# Mutating a minibinder against ribosomal protein S6–L-glutamate ligase

The target is bacterial ribosomal protein S6–L-glutamate ligase.

Target sequence: MYQLQKAKEIGFNIPNTIVTNNHKQLSEFVSDNANEVIIKPIRQGRIQLSDGVKTIFTNQVGKEVLENLIEYDLTPCIVQNLIQKEYELRITVVGDKVFSAKINSQENENTQTDWRKEKNPFFECYIPQEIENKCIKLLTELNISFGAIDLIKDKNGEYIFLEINPNGQWAWIEMETGLKISEAIINFLTTTE

Starting binder: DDEREFRALRRFAVEARRQLYARLGPDAADEVRRRLRRFLRQQARPPAGGIDAEEILDRVMNQ

Co-folded model of the target and the binder:
Amino acid sequence: MYQLQKAKEIGFNIPNTIVTNNHKQLSEFVSDNANEVIIKPIRQGRIQLSDGVKTIFTNQVGKEVLENLIEYDLTPCIVQNLIQKEYELRITVVGDKVFSAKINSQENENTQTDWRKEKNPFFECYIPQEIENKCIKLLTELNISFGAIDLIKDKNGEYIFLEINPNGQWAWIEMETGLKISEAIINFLTTTE
Amino acid sequence: DDEREFRALRRFAVEARRQLYARLGPDAADEVRRRLRRFLRQQARPPAGGIDAEEILDRVMNQ
């Protein structure tokens, strides 16, 4: 929630979001968001700002599943509206250097049906300078020098901030795209105090 | 996947150590260790069975 608040203050679009363990609030939120939301459990340090945030698996759920989850819950969850995405992006930021990769979704047909033909879903892409500047500013506001930002480009062409992680899988992205992320990290480590 | 990522972090750490010493001088082991530790702790969060950031750091700095 702190990282979403900072992203919103910087001017990112963010999903509609609540944190609740109250089934009435949850039901109202679901109704306000076209009966489709995603739920991210908070327990066990699933979401941390700046120092150890990991990509957290989320579930898209409908109204019927949410009623069953309410029976479970004395545990607060993060609930967000489901975004109609064109594609996802992983933005790796090292100091003031920005490396943008788009992620082909789970609809990569070769990856879904044939594990032997595992192909990289990452492709270098461009993002607007305005979005790059917001990414750099977000790291500055969070007082971190390295991070991986997950964005969605929605079907209306808007960029939606999802989360920032200080540990990304940058090595895999570099191997698959050729983006020189490791060089940027080493330059940062050697030139800063 | 975990093993591949771990090997990439080790290769990175070896090269980063080399360049840090080249920049900071041969007597800068404490500063080199401090900079590498800070970054490696941020990156290497081992699940069960993985080598943690301190193990990578110790191996790299003792060579």

All structures and outcomes here are computed, not measured by experiment.

## Round 1: Q19H and F39M

Problem: The binder's Gln19, in helix 1, touches target Ile186, while Phe39, in helix 2, rests against target Phe146 and Ile185. Is the predicted effect of Q19H with F39M on affinity positive, negative, or null?

Solution: Strongly negative, so the starting design stays. No reliable bound arrangement emerges. The hydrophobic patch may need an aromatic ring that flexible methionine cannot replace, though His19 could also be responsible.

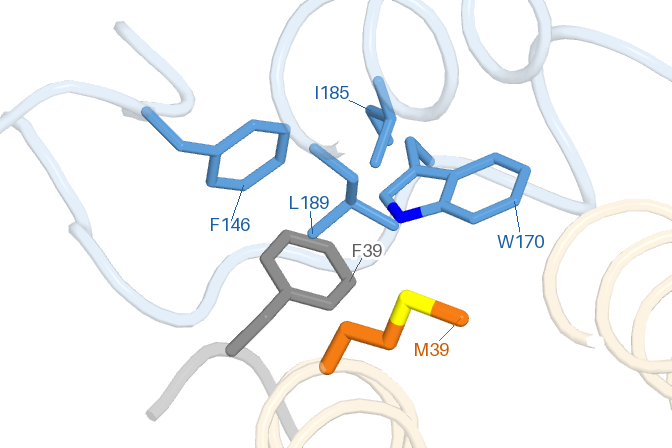
F39M near target Phe146, Trp170, Ile185 and Leu189, with the old side chain gray, the new one orange and the target's residues blue. The close-ups each come from a single predicted structure, whose polar contacts are dashed; only those that persist from model to model count as bonds in the text.

## Round 2: D30A

Problem: The binder's Asp30, in helix 2, makes no lasting contact with the target. State how D30A alters the predicted interaction.

Solution: It leaves the interaction essentially unaltered and is not kept. Ala30 also stays clear of the target, suggesting that this charge matters little. Binder Gln42 loses contacts with target Phe146 and Pro166 at no evident cost.

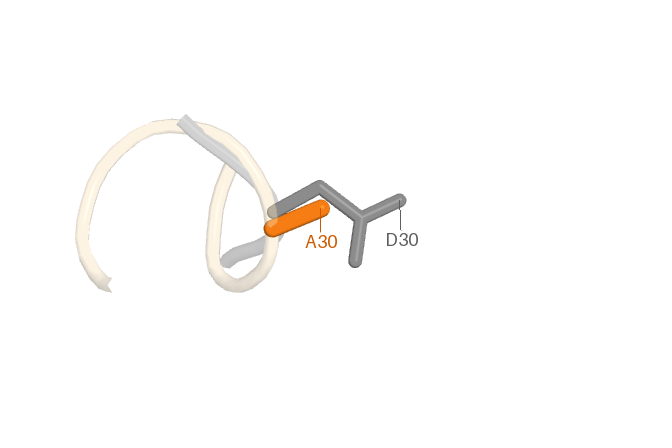
D30A, with the old binder overlaid on the new pose and no target residue close enough to draw.

## Round 3: F12V

Problem: The binder's Phe12, in helix 1, lies against target Trp170, Ile185, Ile186 and Leu189. Is F12V a predicted upgrade over the best design so far?

Solution: Yes, it's an upgrade, and it is carried forward. Val12 trades Leu189 for Ser182 and keeps the other partners. Binder Asp2 gains a hydrogen bond to target Gln169, and Glu5 to the backbone of Trp170 and Ala171, although Gln19 leaves Ile186 and Phe39 leaves Phe146. A smaller hydrophobic side chain probably lets helix 1 settle more snugly.

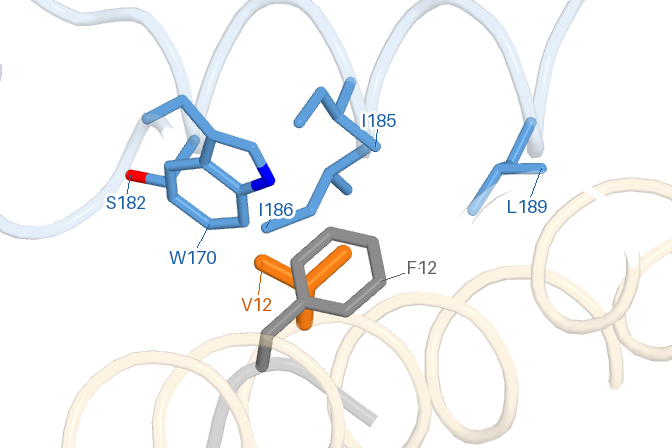
F12V among target Trp170, Ser182, Ile185, Ile186 and Leu189.

## Round 4: D2T and A8Q

Problem: In binder helix 1, Asp2 hydrogen-bonds to target Gln169 and Ala8 sits against target Trp170. Is the predicted effect of D2T with A8Q positive, negative, or null?

Solution: Strongly negative, and both are discarded. Thr2 loses its hold, Gln8 touches Trp170 and Ala171, and the binder shifts, breaking Glu5's hydrogen bonds to the target backbone. Glutamine may be too bulky for this spot, but its effect is not separated from that of D2T.

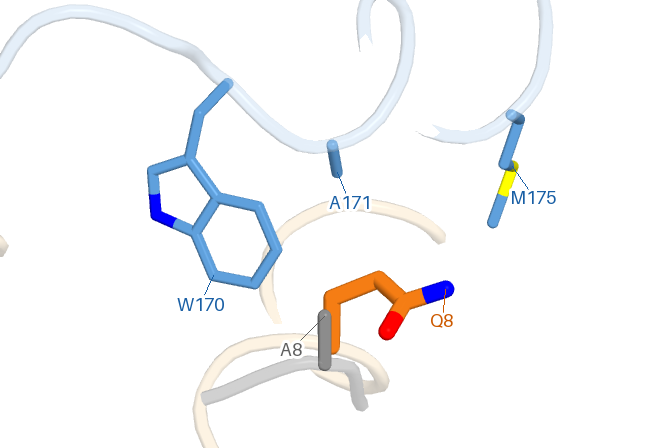
A8Q beside target Trp170, Ala171 and Met175.

## Round 5: L36I and A53D

Problem: The binder's Leu36, in helix 2, grazes target Leu189, while Ala53, in helix 3, is off the interface. State how L36I with A53D alters the predicted interaction.

Solution: The interaction is diminished, so neither is kept. Neither new residue engages the target, and binder Gln42 loses its backbone hydrogen bonds to target Phe146 and Pro166. Isoleucine branches close to the backbone and may fit less well than leucine, or Asp53 may unsettle the binder's fold.

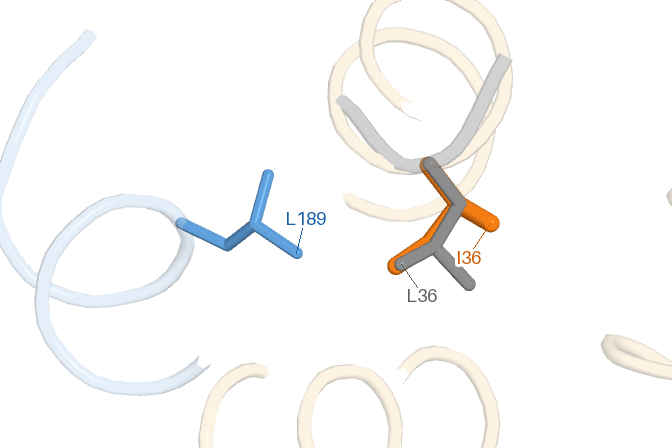
L36I near target Leu189.

## Round 6: R23Q

Problem: The binder's Arg23, in helix 1, hydrogen-bonds to the backbone of target Thr190. Is R23Q a predicted upgrade over the best design so far?

Solution: No, it's a sideways move, and Arg23 stays. Gln23 makes the same bond, so a neutral donor appears sufficient. Binder Arg35 and Arg38 lose bonds to the backbone of target Thr192 and Glu193 without apparent penalty.

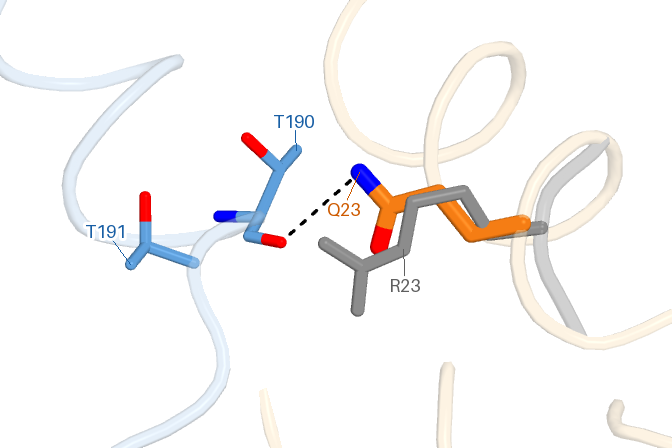
R23Q beside target Thr190 and Thr191.

## Round 7: L20Q and R23Y

Problem: In binder helix 1, Leu20 leans on target Thr190 and Arg23 bonds to that residue's backbone. Is the predicted effect of L20Q with R23Y positive, negative, or null?

Solution: Strongly negative, and the pair is dropped. Neither replacement holds the target, and binder Arg35 shifts its bonding from the backbone of target Leu189 and Thr192 to that of Phe188. Losing both nonpolar contact and a flexible donor at Thr190 plausibly loosens this end of the interface.

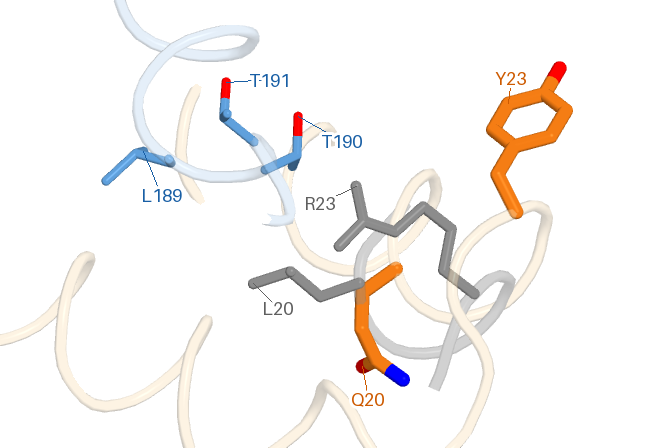
L20Q and R23Y near target Leu189, Thr190 and Thr191.

## Round 8: A13M and Q43M

Problem: The binder's Ala13, in helix 1, has no target partner. Gln43, in the loop after helix 2, touches target Phe146 and hydrogen-bonds to Trp170. State how A13M with Q43M alters the predicted interaction.

Solution: The interaction is enhanced, and both mutations join F12V in the best design so far. Met13 brushes Leu189, while Met43 keeps Phe146 but gives up the hydrogen bond. Binder Leu36 now presses on target Leu189, and Phe39 on Phe146 and Phe188. Better hydrophobic packing seems to outweigh lost hydrogen bonds, including Asp2's to target Gln169, though neither methionine can be credited alone.

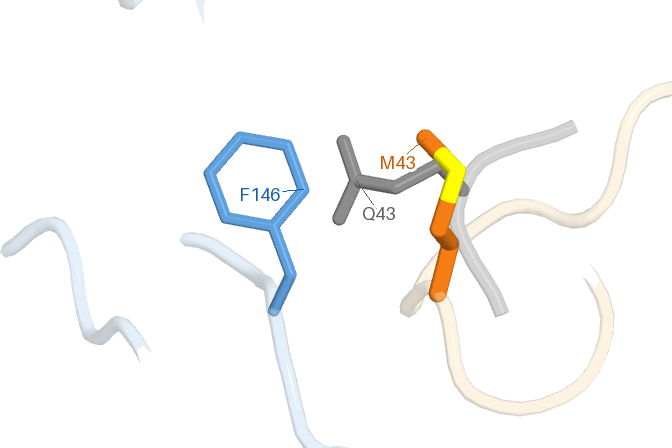
Q43M beside target Phe146, with the old binder overlaid on the new pose.

## Round 9: A29D and A53P

Problem: The binder's Ala29, in helix 2, and Ala53, in helix 3, have no target partners. Is A29D with A53P a predicted upgrade over the best design so far?

Solution: No, it's a sideways move and is not adopted. Both positions remain off the interface, which probably explains the tolerance. Binder Ala16 picks up target Ile186 to no clear benefit.

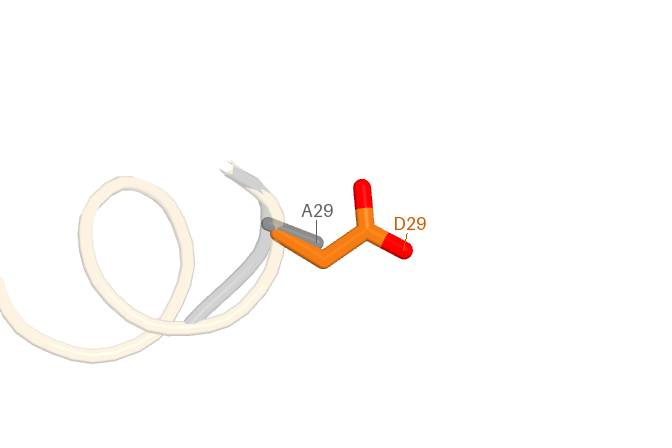
A29D, with no target residue close enough to draw.

## Round 10: R34Q and L36A

Problem: In binder helix 2, Arg34 hydrogen-bonds to the backbone of target Glu193 and Leu36 rests on target Leu189. Is the predicted effect of R34Q with L36A positive, negative, or null?

Solution: Strongly negative, so both are rejected. Both contacts vanish, and binder Gln42 loses its hydrogen bonds to target Asn143 and Ser145. Alanine probably leaves a gap beside Leu189, consistent with round 5, but the loss of arginine near the acidic chain end may contribute.

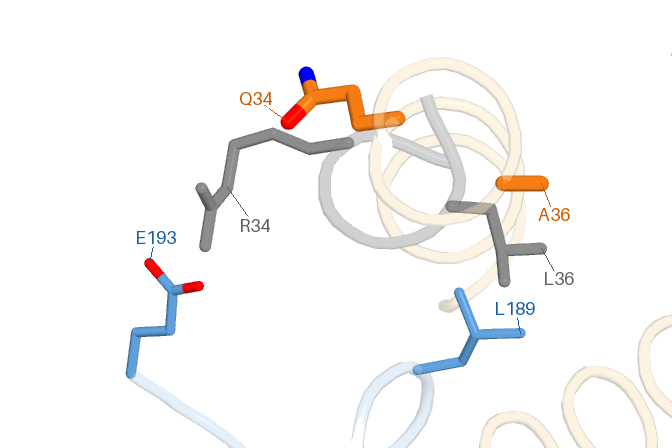
L36A and R34Q near target Leu189 and Glu193.

## Round 11: R45A

Problem: The binder's Arg45, in the loop after helix 2, lies against target Pro166. State how R45A alters the predicted interaction.

Solution: It is essentially unaltered, and Arg45 stays. Alanine still touches Pro166, suggesting that arginine's long, charged side chain adds little.

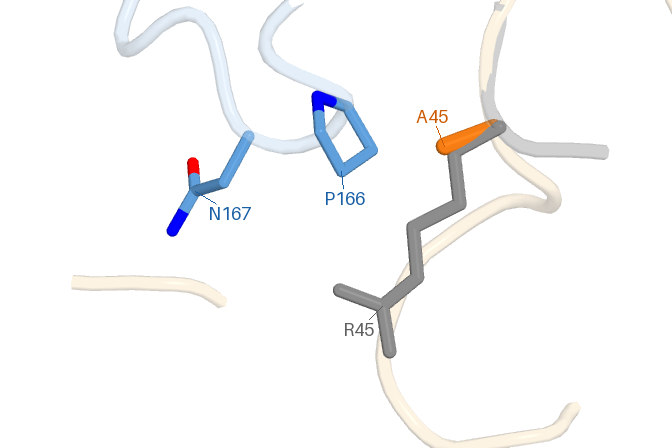
R45A beside target Pro166 and Asn167.

## Round 12: F6L

Problem: The binder's Phe6, in helix 1, has no persistent target contact. Is F6L a predicted upgrade over the best design so far?

Solution: No, it's a sideways move and is set aside. Leu6 makes no contact either, so the ring appears dispensable here.

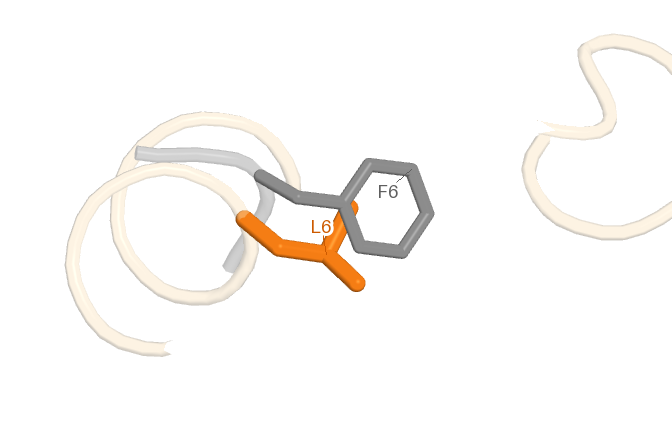
F6L, with no target residue close enough to draw.

## Round 13: L20M

Problem: The binder's Leu20, in helix 1, rests against target Thr190. Is the predicted effect of L20M positive, negative, or null?

Solution: Null, so Leu20 stays. Met20 keeps Thr190 and also reaches Leu189. Unlike the polar glutamine of round 7, methionine preserves the nonpolar contact, which may be all this position needs.

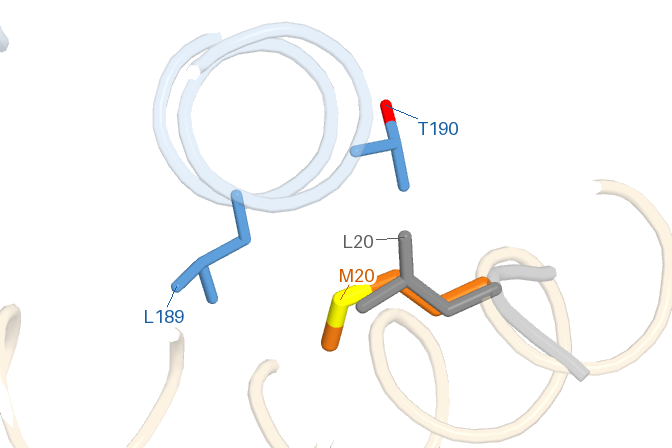
L20M beside target Leu189 and Thr190.

## Round 14: D1M

Problem: Asp1, at the binder's amino terminus, does not engage the target. State how D1M alters the predicted interaction.

Solution: The interaction is much the same, and the mutation is not kept. Met1 only skims target Asn167, probably too lightly to matter.

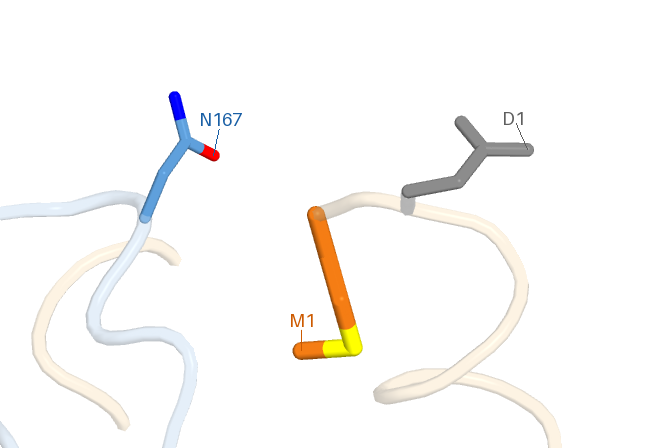
D1M near target Asn167, with the old binder overlaid on the new pose.

## Round 15: R10Q and R59T

Problem: The binder's Arg10, in helix 1, and Arg59, in helix 3, lack target partners. Is R10Q with R59T a predicted upgrade over the best design so far?

Solution: No, it's a sideways move, and the arginines stay. Neither replacement reaches the target. Changes elsewhere may cancel out: binder Asp2 regains target Gln169, while Gln42 loses its bond to Asn143 and its backbone pairing with Ser145.

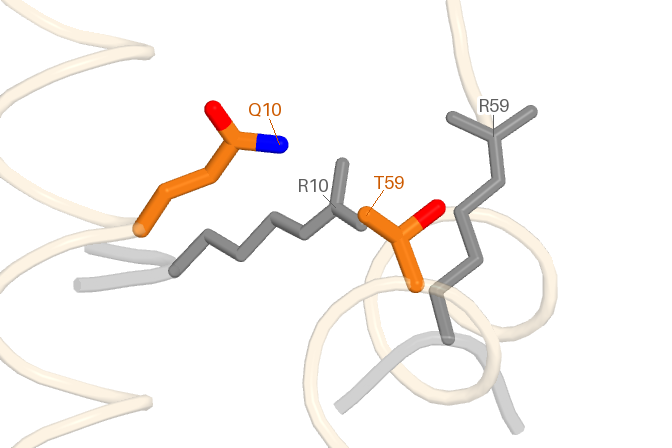
R10Q and R59T, with no target residue close enough to draw.

## Round 16: Q19W and Q42Y

Problem: The binder's Gln19, in helix 1, now touches target Thr190. Gln42, ending helix 2, hydrogen-bonds to target Asn143 and Ser145 and pairs backbones with Ser145. Is the predicted effect of Q19W with Q42Y positive, negative, or null?

Solution: Strongly negative, and both are discarded. Trp19 keeps Thr190, but Tyr42 merely grazes the target loop, without those hydrogen bonds, and binder Phe39 loses target Phe146. Tyrosine probably fits this loop poorly, though Trp19 may share the blame.

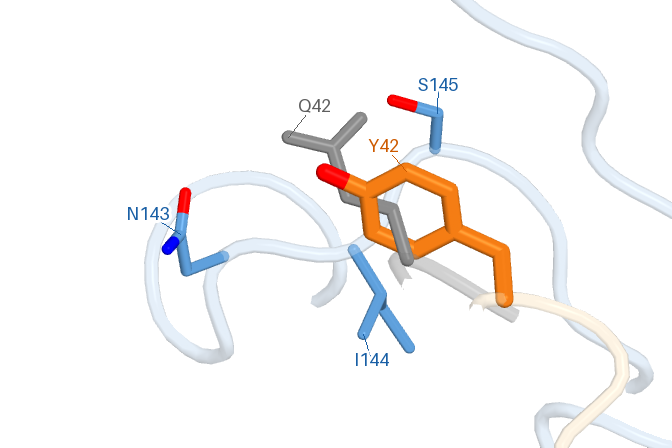
Q42Y near target Asn143, Ile144 and Ser145.

## Round 17: R4Y

Problem: The binder's Arg4, in helix 1, lies against target Trp172. State how R4Y alters the predicted interaction.

Solution: It is essentially unaltered, so Arg4 stays. Tyr4 keeps Trp172 and adds Ala171. Both side chains offer a flat group that can lie against tryptophan, which may make them interchangeable.

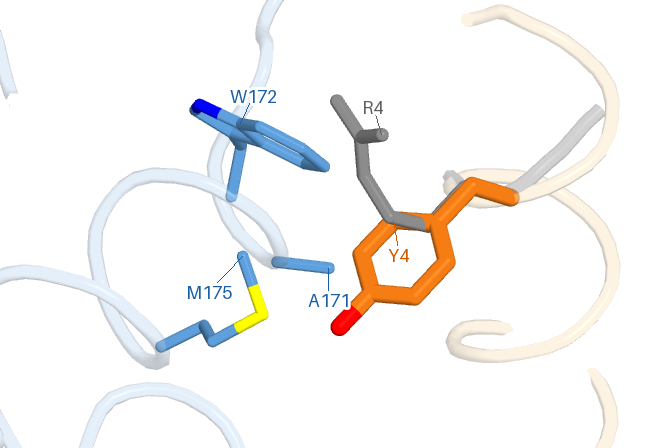
R4Y beside target Ala171, Trp172 and Met175.

## The best design and what the predictions favor

The overall best is the round 8 design, carrying F12V, A13M and Q43M. It has a confidently modelled interface and is predicted to bind far better than the start.

Final binder: DDEREFRALRRVMVEARRQLYARLGPDAADEVRRRLRRFLRQMARPPAGGIDAEEILDRVMNQ

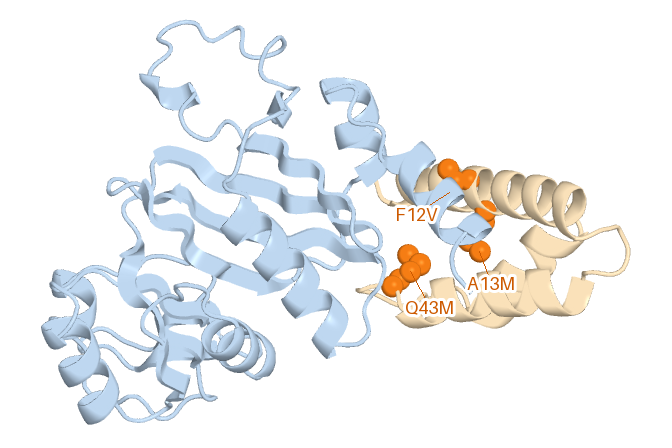
The final complex, with the target pale blue, the binder pale orange and side chains that differ from the start as orange spheres.

The predictions favor a well-fitted hydrophobic center. Binder position 12 does better with valine than phenylalanine against target Ile185 and Ile186. Ala8 sits against target Trp170, Leu36 against Leu189, and Phe39 against Phe146, Ile185, Phe188 and Leu189. Methionines at 13 and 43 help as a pair, and either leucine or methionine suits position 20 beside target Thr190.

Around this center, the predictions favor polar side chains that hydrogen-bond to the target, often to its backbone: binder Glu5 at Trp170 to Trp172, arginine or glutamine at 23 for Thr190, Arg34, Arg35 and Arg38 along the target's chain end, and Gln42 at Asn143 and Ser145.

The changes to avoid, all tested only in pairs, are extra bulk at binder position 8, a polar residue at 20, aromatic rings at 19, 23 or 42, and replacement of Leu36 or Phe39. Mutations away from the interface, or ones that merely add a light contact at its rim, bring no predicted gain.